# Substitutions in a minibinder against a TetR family regulator

The target is a TetR family transcriptional regulator from Actinomycetes.

Target sequence: MARVKGVESVATRHLSTQPAEQHHRRRFLDAALAVLTDRGVAGLTVRGVAERAGASTITVYTRFGGRVGLLDALYERAFDLLREDLRAVPPETDDGIADVLEVAQAYRRFAMASPARYGLMFERSIHDYDPDPALRAGVVATTFVEFVTKIGRVSPPGVSARDCAYLLWTSMHGLVSVELTIRSQTHIEDWFLDPTAEAHGRMYRHGVLAMITGLGLRN

Starting binder sequence: MPIPPDELARRYLAGEIEVRDIRPFNPGISLEQMLIAIYRVDPDPAIRAEVRAFLDRQDDLRVAGEAASGDDDAYRAAIRRLRRKHR

A model of the two together, with the target as the first chain:
């Protein structure tokens, strides 16, 4: 009887449905992120996502329970990708300060790879969209741990690794946010800061090192 | 505990609740979510085609959560029309 399948189906559904469901969900979210990266917020449509994913528009709607559900899932997926990039930095070397620098560099690379994605995550770039508050708190907390972990290896006794991670993040965000703004703005003649990505990269590194030094972090 | 959208859709199509009852049973639900739930639970090809056509007119994600989030008169009318067609 199909109804008796309940006990067996629950176990089977748990094992076989979760991986397949996660695969399909990720495929649509990665398609949406690709549309966001390639065409910005203005080009982000259900039709565009469906086309990129090789699916129908109704499939996108039913997968996410509507457009706001898609945006919440996209927000979460963007933070998943940031965490993946931060975790890809080698977990430990003999030089803990260099390890913190590498995480900071991964952060900047992530932001430069998709300015529109970064804007969605940190700059409220979609009009009238605010992520679910519990979702926002959760993805921020789990991402922040990546910085705390690296910093904890180099923070002196009695110095809060969490406070250091927060201050380091504000420096990274400020530097990145300004770089992205200059990159997207009308050309500014006679701007005394060299506008190249290379010059901004050097300034970013120097700013991050200045914060690390000022926080008293050391090997 | 909020009633899941698919169960709400089943009750609505069966005539057990009205459009005005949806929000009290699930305060966070939008009428867009309800329309999608109707699509999931009703196997009738004509119903499914009508839901697809309606949603295809709502395909712009450039502005997060359309102003109504599925609460406007167009969504209500579509939901009522689908129940009439369901029978």
């Amino acid at each position: 009887m199909a109804r008796v399948k309940g006990v067996e189906s629950v176990a089977t559904r748990h094992l076989s449905t979760q991986p397949a469901e996660q695969h399909h969900r990720r495929r649509f979210l990665d398609a949406a992120l690709a549309v966001l990266t390639d065409r910005g917020v203005a080009g982000l449509t259900v039709r565009g996502v469906a086309e990129r994913a090789g699916a129908s528009t109704i499939t996108v709607y039913t997968r996410f329970g509507g457009r706001v559900g898609l945006l919440d899932a996209l927000y979460e997926r963007a933070f998943d990708l940031l965490r993946e990039d931060l975790r890809a930095v080698p977990p430990e070397t003999d030089d803990g300060i260099a390890d913190v620098l590498e995480v900071a560099q991964a952060y900047r690379r992530f932001a430069m790879a998709s300015p529109a994605r970064y804007g969605l995550m940190f700059e409220r770039s979609i009009h009238d969209y605010d992520p679910d508050p519990a979702l926002r708190a959760g993805v921020v907390a789990t991402t922040f741990v990546e910085f705390v972990t690296k910093i904890g290896r180099v923070s002196p006794p009695g110095v809060s690794a969490r406070d250091c991670a927060y201050l380091l993040w504000t420096s990274m965000h400020g530097l990145v946010s300004v770089e992205l703004t200059i990159r997207s703005q009308t050309h500014i003649e006679d701007w005394f800061l060299d506008p190249t990505a290379e010059a901004h990269g050097r300034m970013y590194r120097h700013g991050v090192l200045a914060m690390i030094t000022g926080l008293g972090l050391r090997n | 505990m909020p009633i899941p959208p698919d169960e709400l859709a089943r009750r609505y199509l069966a005539g057990e609740i009205e459009v005005r009852d949806i929000r009290p049973f699930n305060p966070g639900i939008s009428l867009e979510q309800m329309l999608i739930a109707i699509y999931r639970v009703d196997p009738d090809p004509a119903i499914r085609a009508e839901v697809r056509a309606f949603l295809d007119r709502q395909d712009d994600l450039r502005v997060a959560g359309e102003a109504a989030s599925g609460d406007d008169d167009a969504y209500r009318a579509a939901i009522r029309r689908l129940r009439r067609k369901h029978r």

All structures here were computed, and every gain, loss or tie in binding is a prediction, not a measurement.

## Helices 3 and 4 and the neighboring loop

The first variant was L31Y, in binder helix 3, where the leucine had no lasting contact with the target. In the model, it appeared to impair binding. The tyrosine found no partner either, but the binder shifted: its E32 lost packing on target Y61 and a salt bridge to target R67, while its D60 gained a salt bridge to target R47. The larger ring may have acted indirectly, by changing how the helices sat.

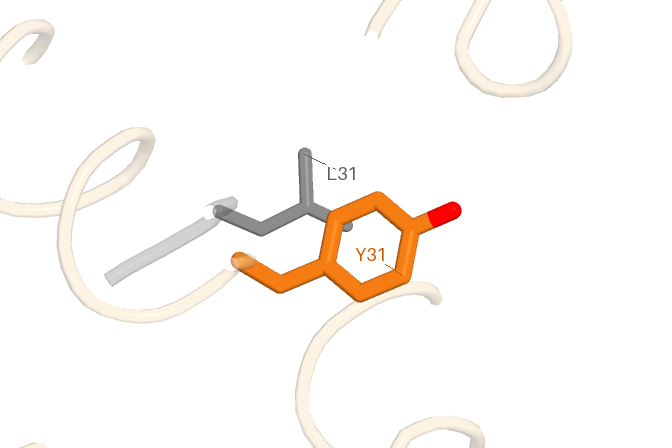
L31Y, with no target residue near enough to draw; close-ups show the old side chain in gray, the new one in orange and target residues in blue. Dashes in these pictures mark polar contacts in a single prediction; a bond that most other predictions lack is treated as absent in the text.

Next, G28R, R52H and D59N were made together on the starting design. Binder G28, in a loop, had no steady contact. In helix 4, R52 packed on target I58, and D59 formed a salt bridge with target R47 and a backbone hydrogen bond with target V46. With these substitutions, the predicted complex was tighter, and the variant became the parent. R28 paired with target D132, H52 hydrogen-bonded to target T57 and packed on I58 and Y61, and N59 hydrogen-bonded to Y61. The pose moved, costing binder E32 its bonds to target R67. The new polar contacts probably outweighed the losses, though no single substitution could be credited.

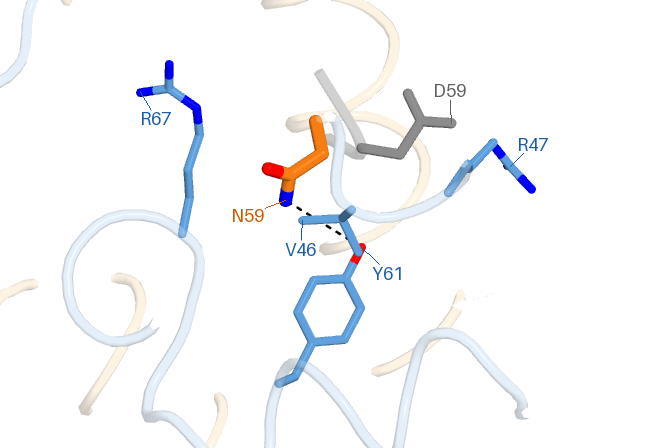
D59N with target V46, R47, Y61 and R67.

H52S then replaced the histidine lying against target T57, I58 and Y61. Predicted affinity fell below the parent's. Serine only grazed I58 and made no hydrogen bond to T57. It was probably too short to substitute for a ring that offered both a polar group and a packing surface.

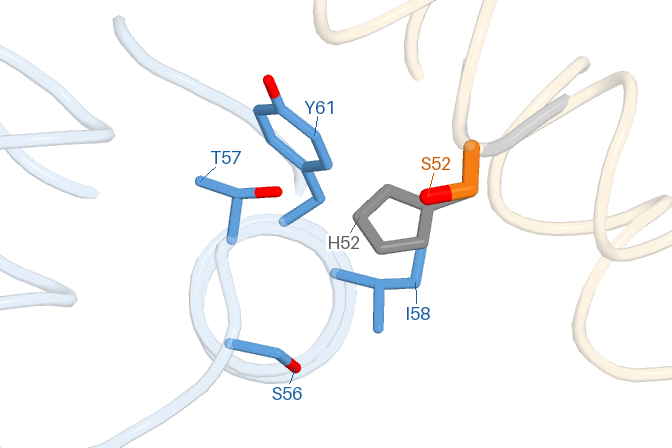
H52S with target S56, T57, I58 and Y61.

E32K reversed a charge in helix 3, where the glutamate now only brushed target G65, G66 and R67. The modeled effect was a severe loss of binding. The variant could not be placed reliably on the target, so its contacts were unknown. A lysine near target R67 may have brought repulsion where the acid had offered attraction, even without close contact.

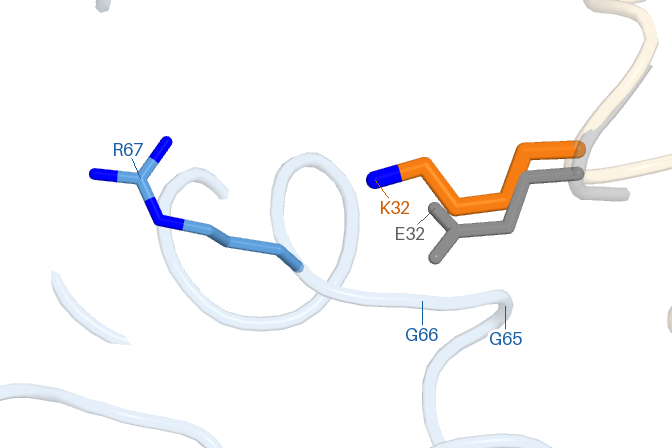
E32K laid onto the parent's pose, with target G65, G66 and R67.

L55A shortened a helix 4 leucine that packed on target Y61 and hydrogen-bonded to it through the backbone. With alanine there, the predicted complex was much weaker. No dependable binding arrangement emerged. Alanine retains the backbone groups, so the likely cost was the loss of hydrophobic bulk against the tyrosine ring.

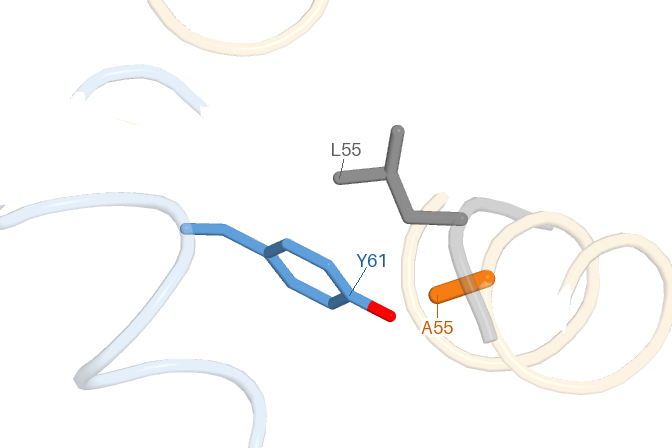
L55A laid onto the parent's pose, with target Y61.

## Helix 4 along target T45, R47 and Y61

V63D put an acid in place of a binder valine that packed on target T45. Predicted affinity improved, and this variant became the parent. The aspartate also packed on T45, so the contacts alone did not explain the gain. A negative charge may have suited the neighborhood of target R47 and R67.

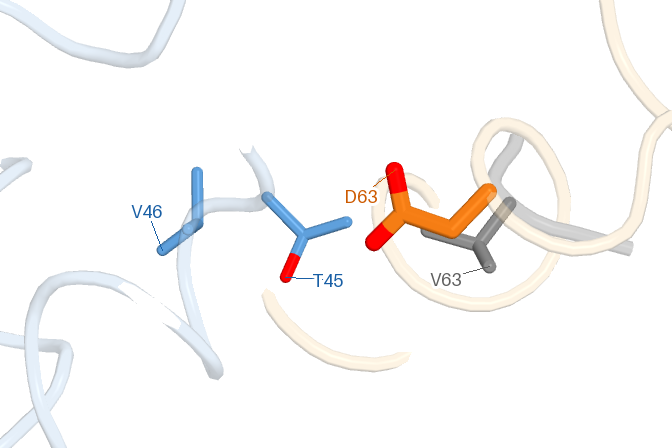
V63D with target T45 and V46.

L55K returned to the binder leucine resting on target Y61. The model indicated badly impaired binding and gave no trustworthy pose. Lysine is long enough to reach the ring, but it is flexible and charged. Taken with the alanine result, this suggested a need for a substantial nonpolar side chain.

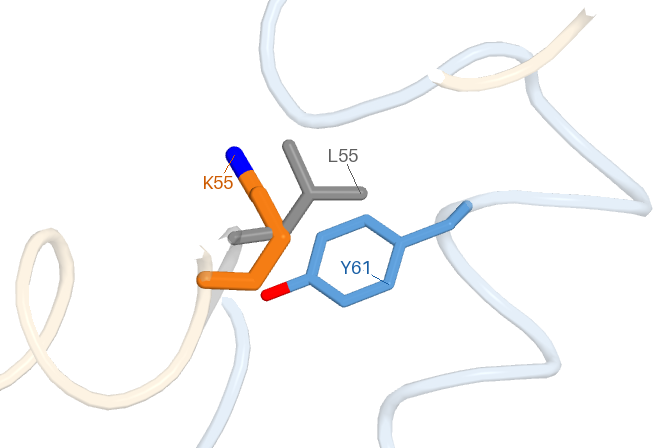
L55K laid onto the parent's pose, with target Y61.

H52Q, D56E and D60Y changed three positions along helix 4. Binder H52 contacted target T57, I58 and Y61, D56 hydrogen-bonded to T57 and Y61 and packed on R47, and D60 formed a salt bridge with R47. When all three were introduced, the predicted complex was far weaker, and the binder's placement became uncertain. Losing the ring, lengthening one acid and removing another could each have disturbed this polar network.

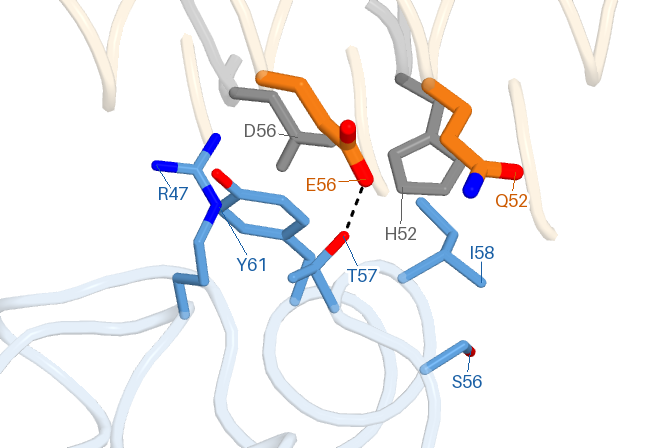
D56E and H52Q with target R47, S56, T57, I58 and Y61.

## The periphery and the region around target R67

D73E lengthened an acid in binder helix 5 that had no steady contact with the target. Predicted affinity was about the same, and the parent was kept. The glutamate made no lasting contact either, consistent with a conservative change outside the interface.

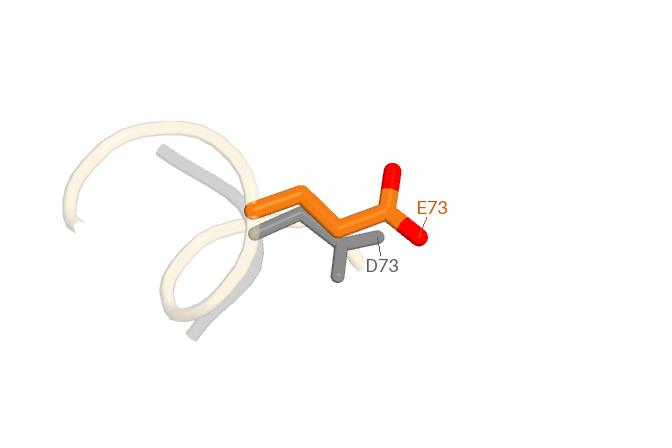
D73E, with no target residue close enough to draw.

The next variant combined R28G, Q33E, I36V and R62W. Binder R28 only lightly touched target D132, Q33 skimmed target G65, and I36 packed on target Y61 and G65. Binder R62 lay against the like-charged target R67 and formed a salt bridge with target D128. In the model, the combination greatly impaired binding. G28 made no steady contact, E33 packed on G65, V36 kept only Y61, and W62 packed on target R67 and I126. Removing two arginines near target acids while adding a glutamate may have worsened the charge match, but the cause was not isolated.

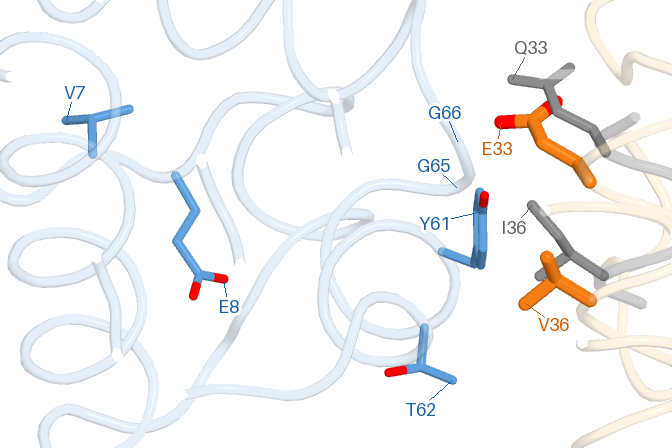
I36V and Q33E with target V7, E8, Y61, T62, G65 and G66.

I36V was then combined with F54L, R62I and S69I. Binder I36 again started on target Y61 and G65, and R62 on target R67 and D128, while F54 in helix 4 and S69 in a loop had no steady contacts. With this set, the predicted complex was tighter, and the variant became the parent.

The pose shifted. V36 packed on target Y61, T62 and G65, I62 on R67, and I69 on R67 and D128, while L54 remained out of contact. Binder E32 gained packing on target G66 and R67, H52 left Y61, and N59 traded its hydrogen bond to Y61 for packing. Replacing a like-charge encounter with nonpolar contacts around R67 plausibly helped. I36V and the loss of R62 both occurred in the previous variant too, so neither guaranteed a gain or a loss.

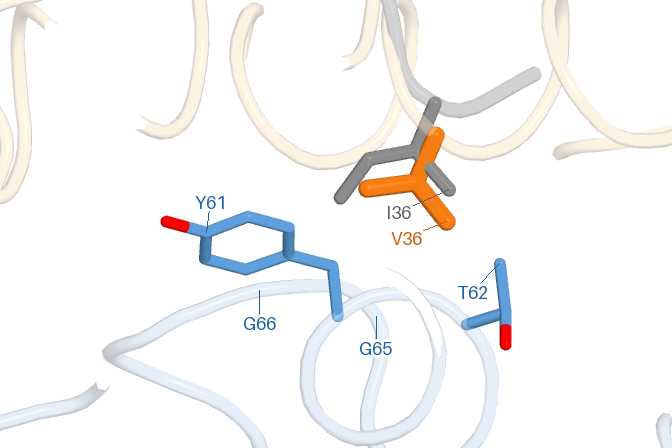
I36V with target Y61, T62, G65 and G66.

## Polar contacts of helices 3 and 4

D56H replaced the binder aspartate that hydrogen-bonded to target T57 and Y61. Predicted affinity dropped far below the parent's. The histidine hydrogen-bonded to target R47 and packed on R47 and T57, but the original hydrogen bonds were gone, as was the backbone bond from binder N59 to target R67. A short carboxylate probably fitted between the two hydroxyl-bearing residues in a way the ring could not.

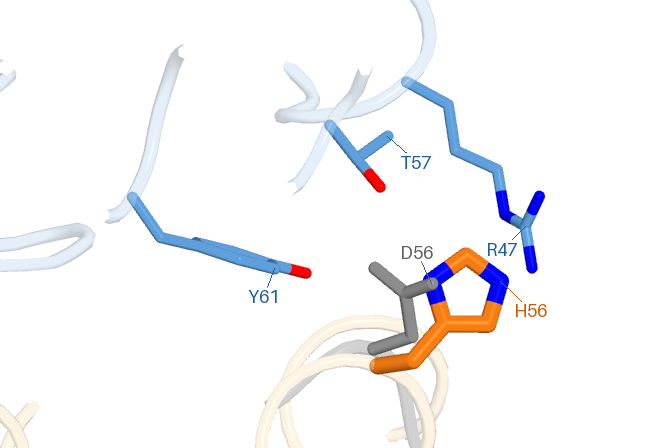
D56H with target R47, T57 and Y61.

V36Q, H52I, D60Q and D63S came next. Binder V36 packed on target Y61, T62 and G65, and H52 contacted target T57 and I58. D60 formed a salt bridge with target R47, and D63, still on T45, by now had one with R67. The modeled result was a large loss of binding, with no reliable pose. The set removed both salt-bridging acids, put a polar group at a packing site and eliminated the side-chain hydrogen bond to T57, any of which might have contributed.

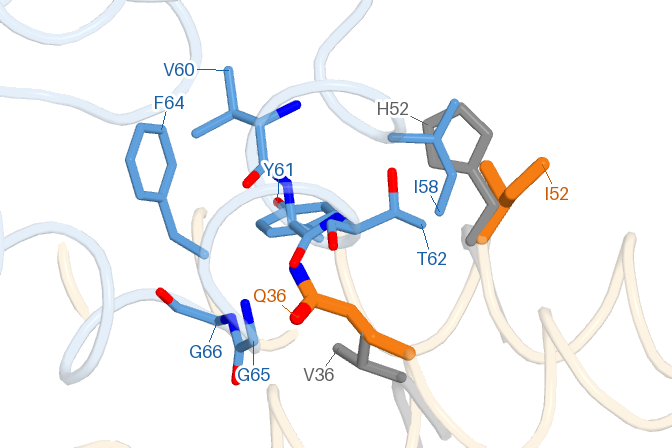
V36Q and H52I laid onto the parent's pose, with target I58, Y61, T62, G65 and G66.

Another variant carried P2T, E32Q, H52V and D63Y. Binder P2 had no steady contact, while E32 packed on target G66 and R67 and hydrogen-bonded to the R67 backbone. H52 and D63 held the contacts just described. With these substitutions, the predicted complex was much weaker and its geometry unresolved. Neutralizing two acids beside target R67 was one plausible cause, and losing the histidine was another.

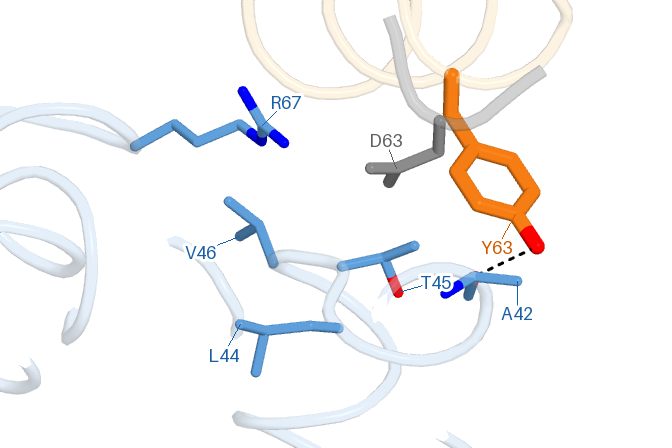
D63Y with target A42, L44, T45, V46 and R67.

## The edges of the interface

D73E was tried again on the current parent, where the binder aspartate still lacked a steady contact. Predicted affinity was essentially retained, and the substitution was not carried forward. The glutamate again stayed clear of the target.

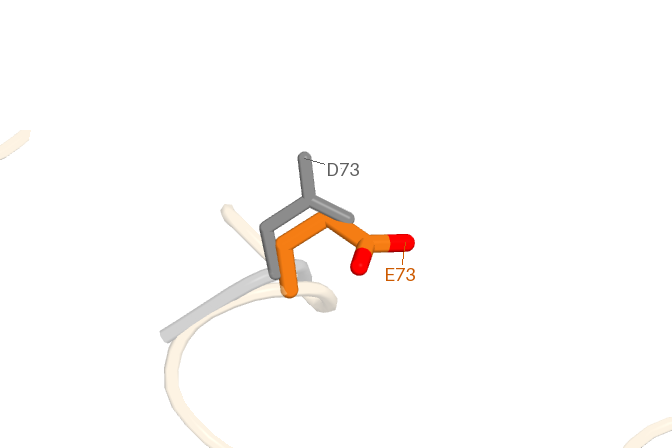
D73E, with no target residue within drawing range.

R20S, Q33E and A68P were made together. Binder R20, in helix 2, had no steady contact, Q33 skimmed target G65, and loop residue A68 just reached target D128. In the model, binding was severely impaired and no convincing pose remained. Such marginal contacts did not explain the loss. Proline may have distorted the loop carrying binder I69, or the added negative charge may have mattered, since Q33E also appeared in an earlier variant that fared badly.

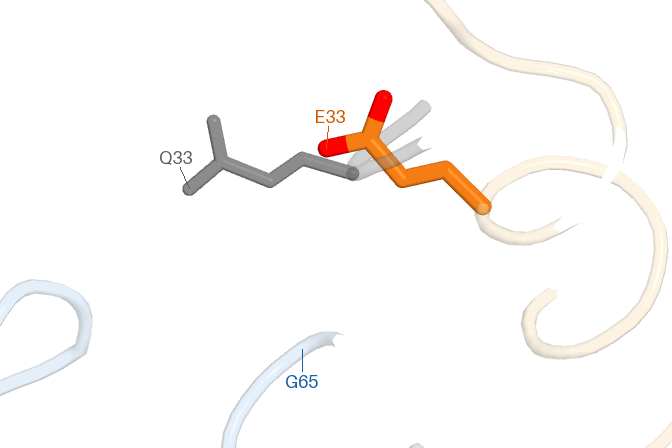
Q33E with target G65.

## What this target wants from a binder

The best design carried G28R, I36V, R52H, F54L, D59N, R62I, V63D and S69I. It was predicted to bind far better than the start, with a confidently modeled interface.

Final binder sequence: MPIPPDELARRYLAGEIEVRDIRPFNPRISLEQMLVAIYRVDPDPAIRAEVHALLDRQNDLIDAGEAAIGDDDAYRAAIRRLRRKHR

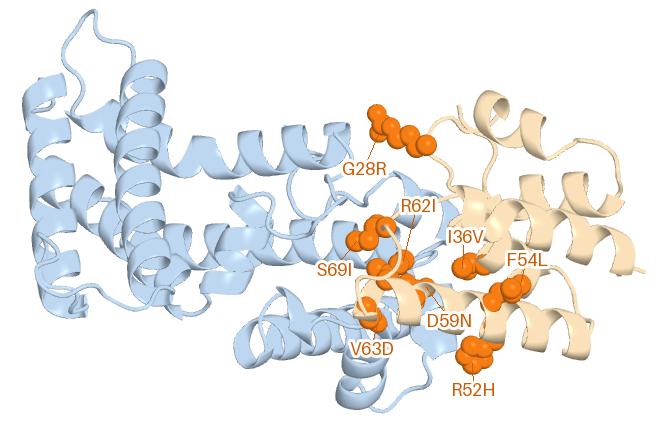
The final complex, with the target in pale blue, the binder in pale orange and side chains that differ from the start as orange spheres.

The predictions favored nonpolar packing around target Y61, supplied by binder L55 and V36, with binder Y39 covering nearby target I58 and T62. Beside this patch, they favored compact polar side chains on helix 4: H52 bonding to target T57, D56 to T57 and Y61, and N59 to R67. Single substitutions gave the clearest support for L55, H52 and D56.

Around the target's arginines, the favored design placed acids, with binder D60 at R47 and binder E32 and D63 at R67. Binder I62 and I69 added nonpolar contact with R67, and binder R28 paired with target D132. The evidence for positions 28, 36, 59, 60, 62 and 69 came only from combined substitutions, so their individual value was less certain.

The predictions argued against shrinking or charging binder position 55, shortening 52, putting histidine at 56 or placing a positive charge at 32. They also counseled care outside the contact surface, where D73E was tolerated but L31Y was not.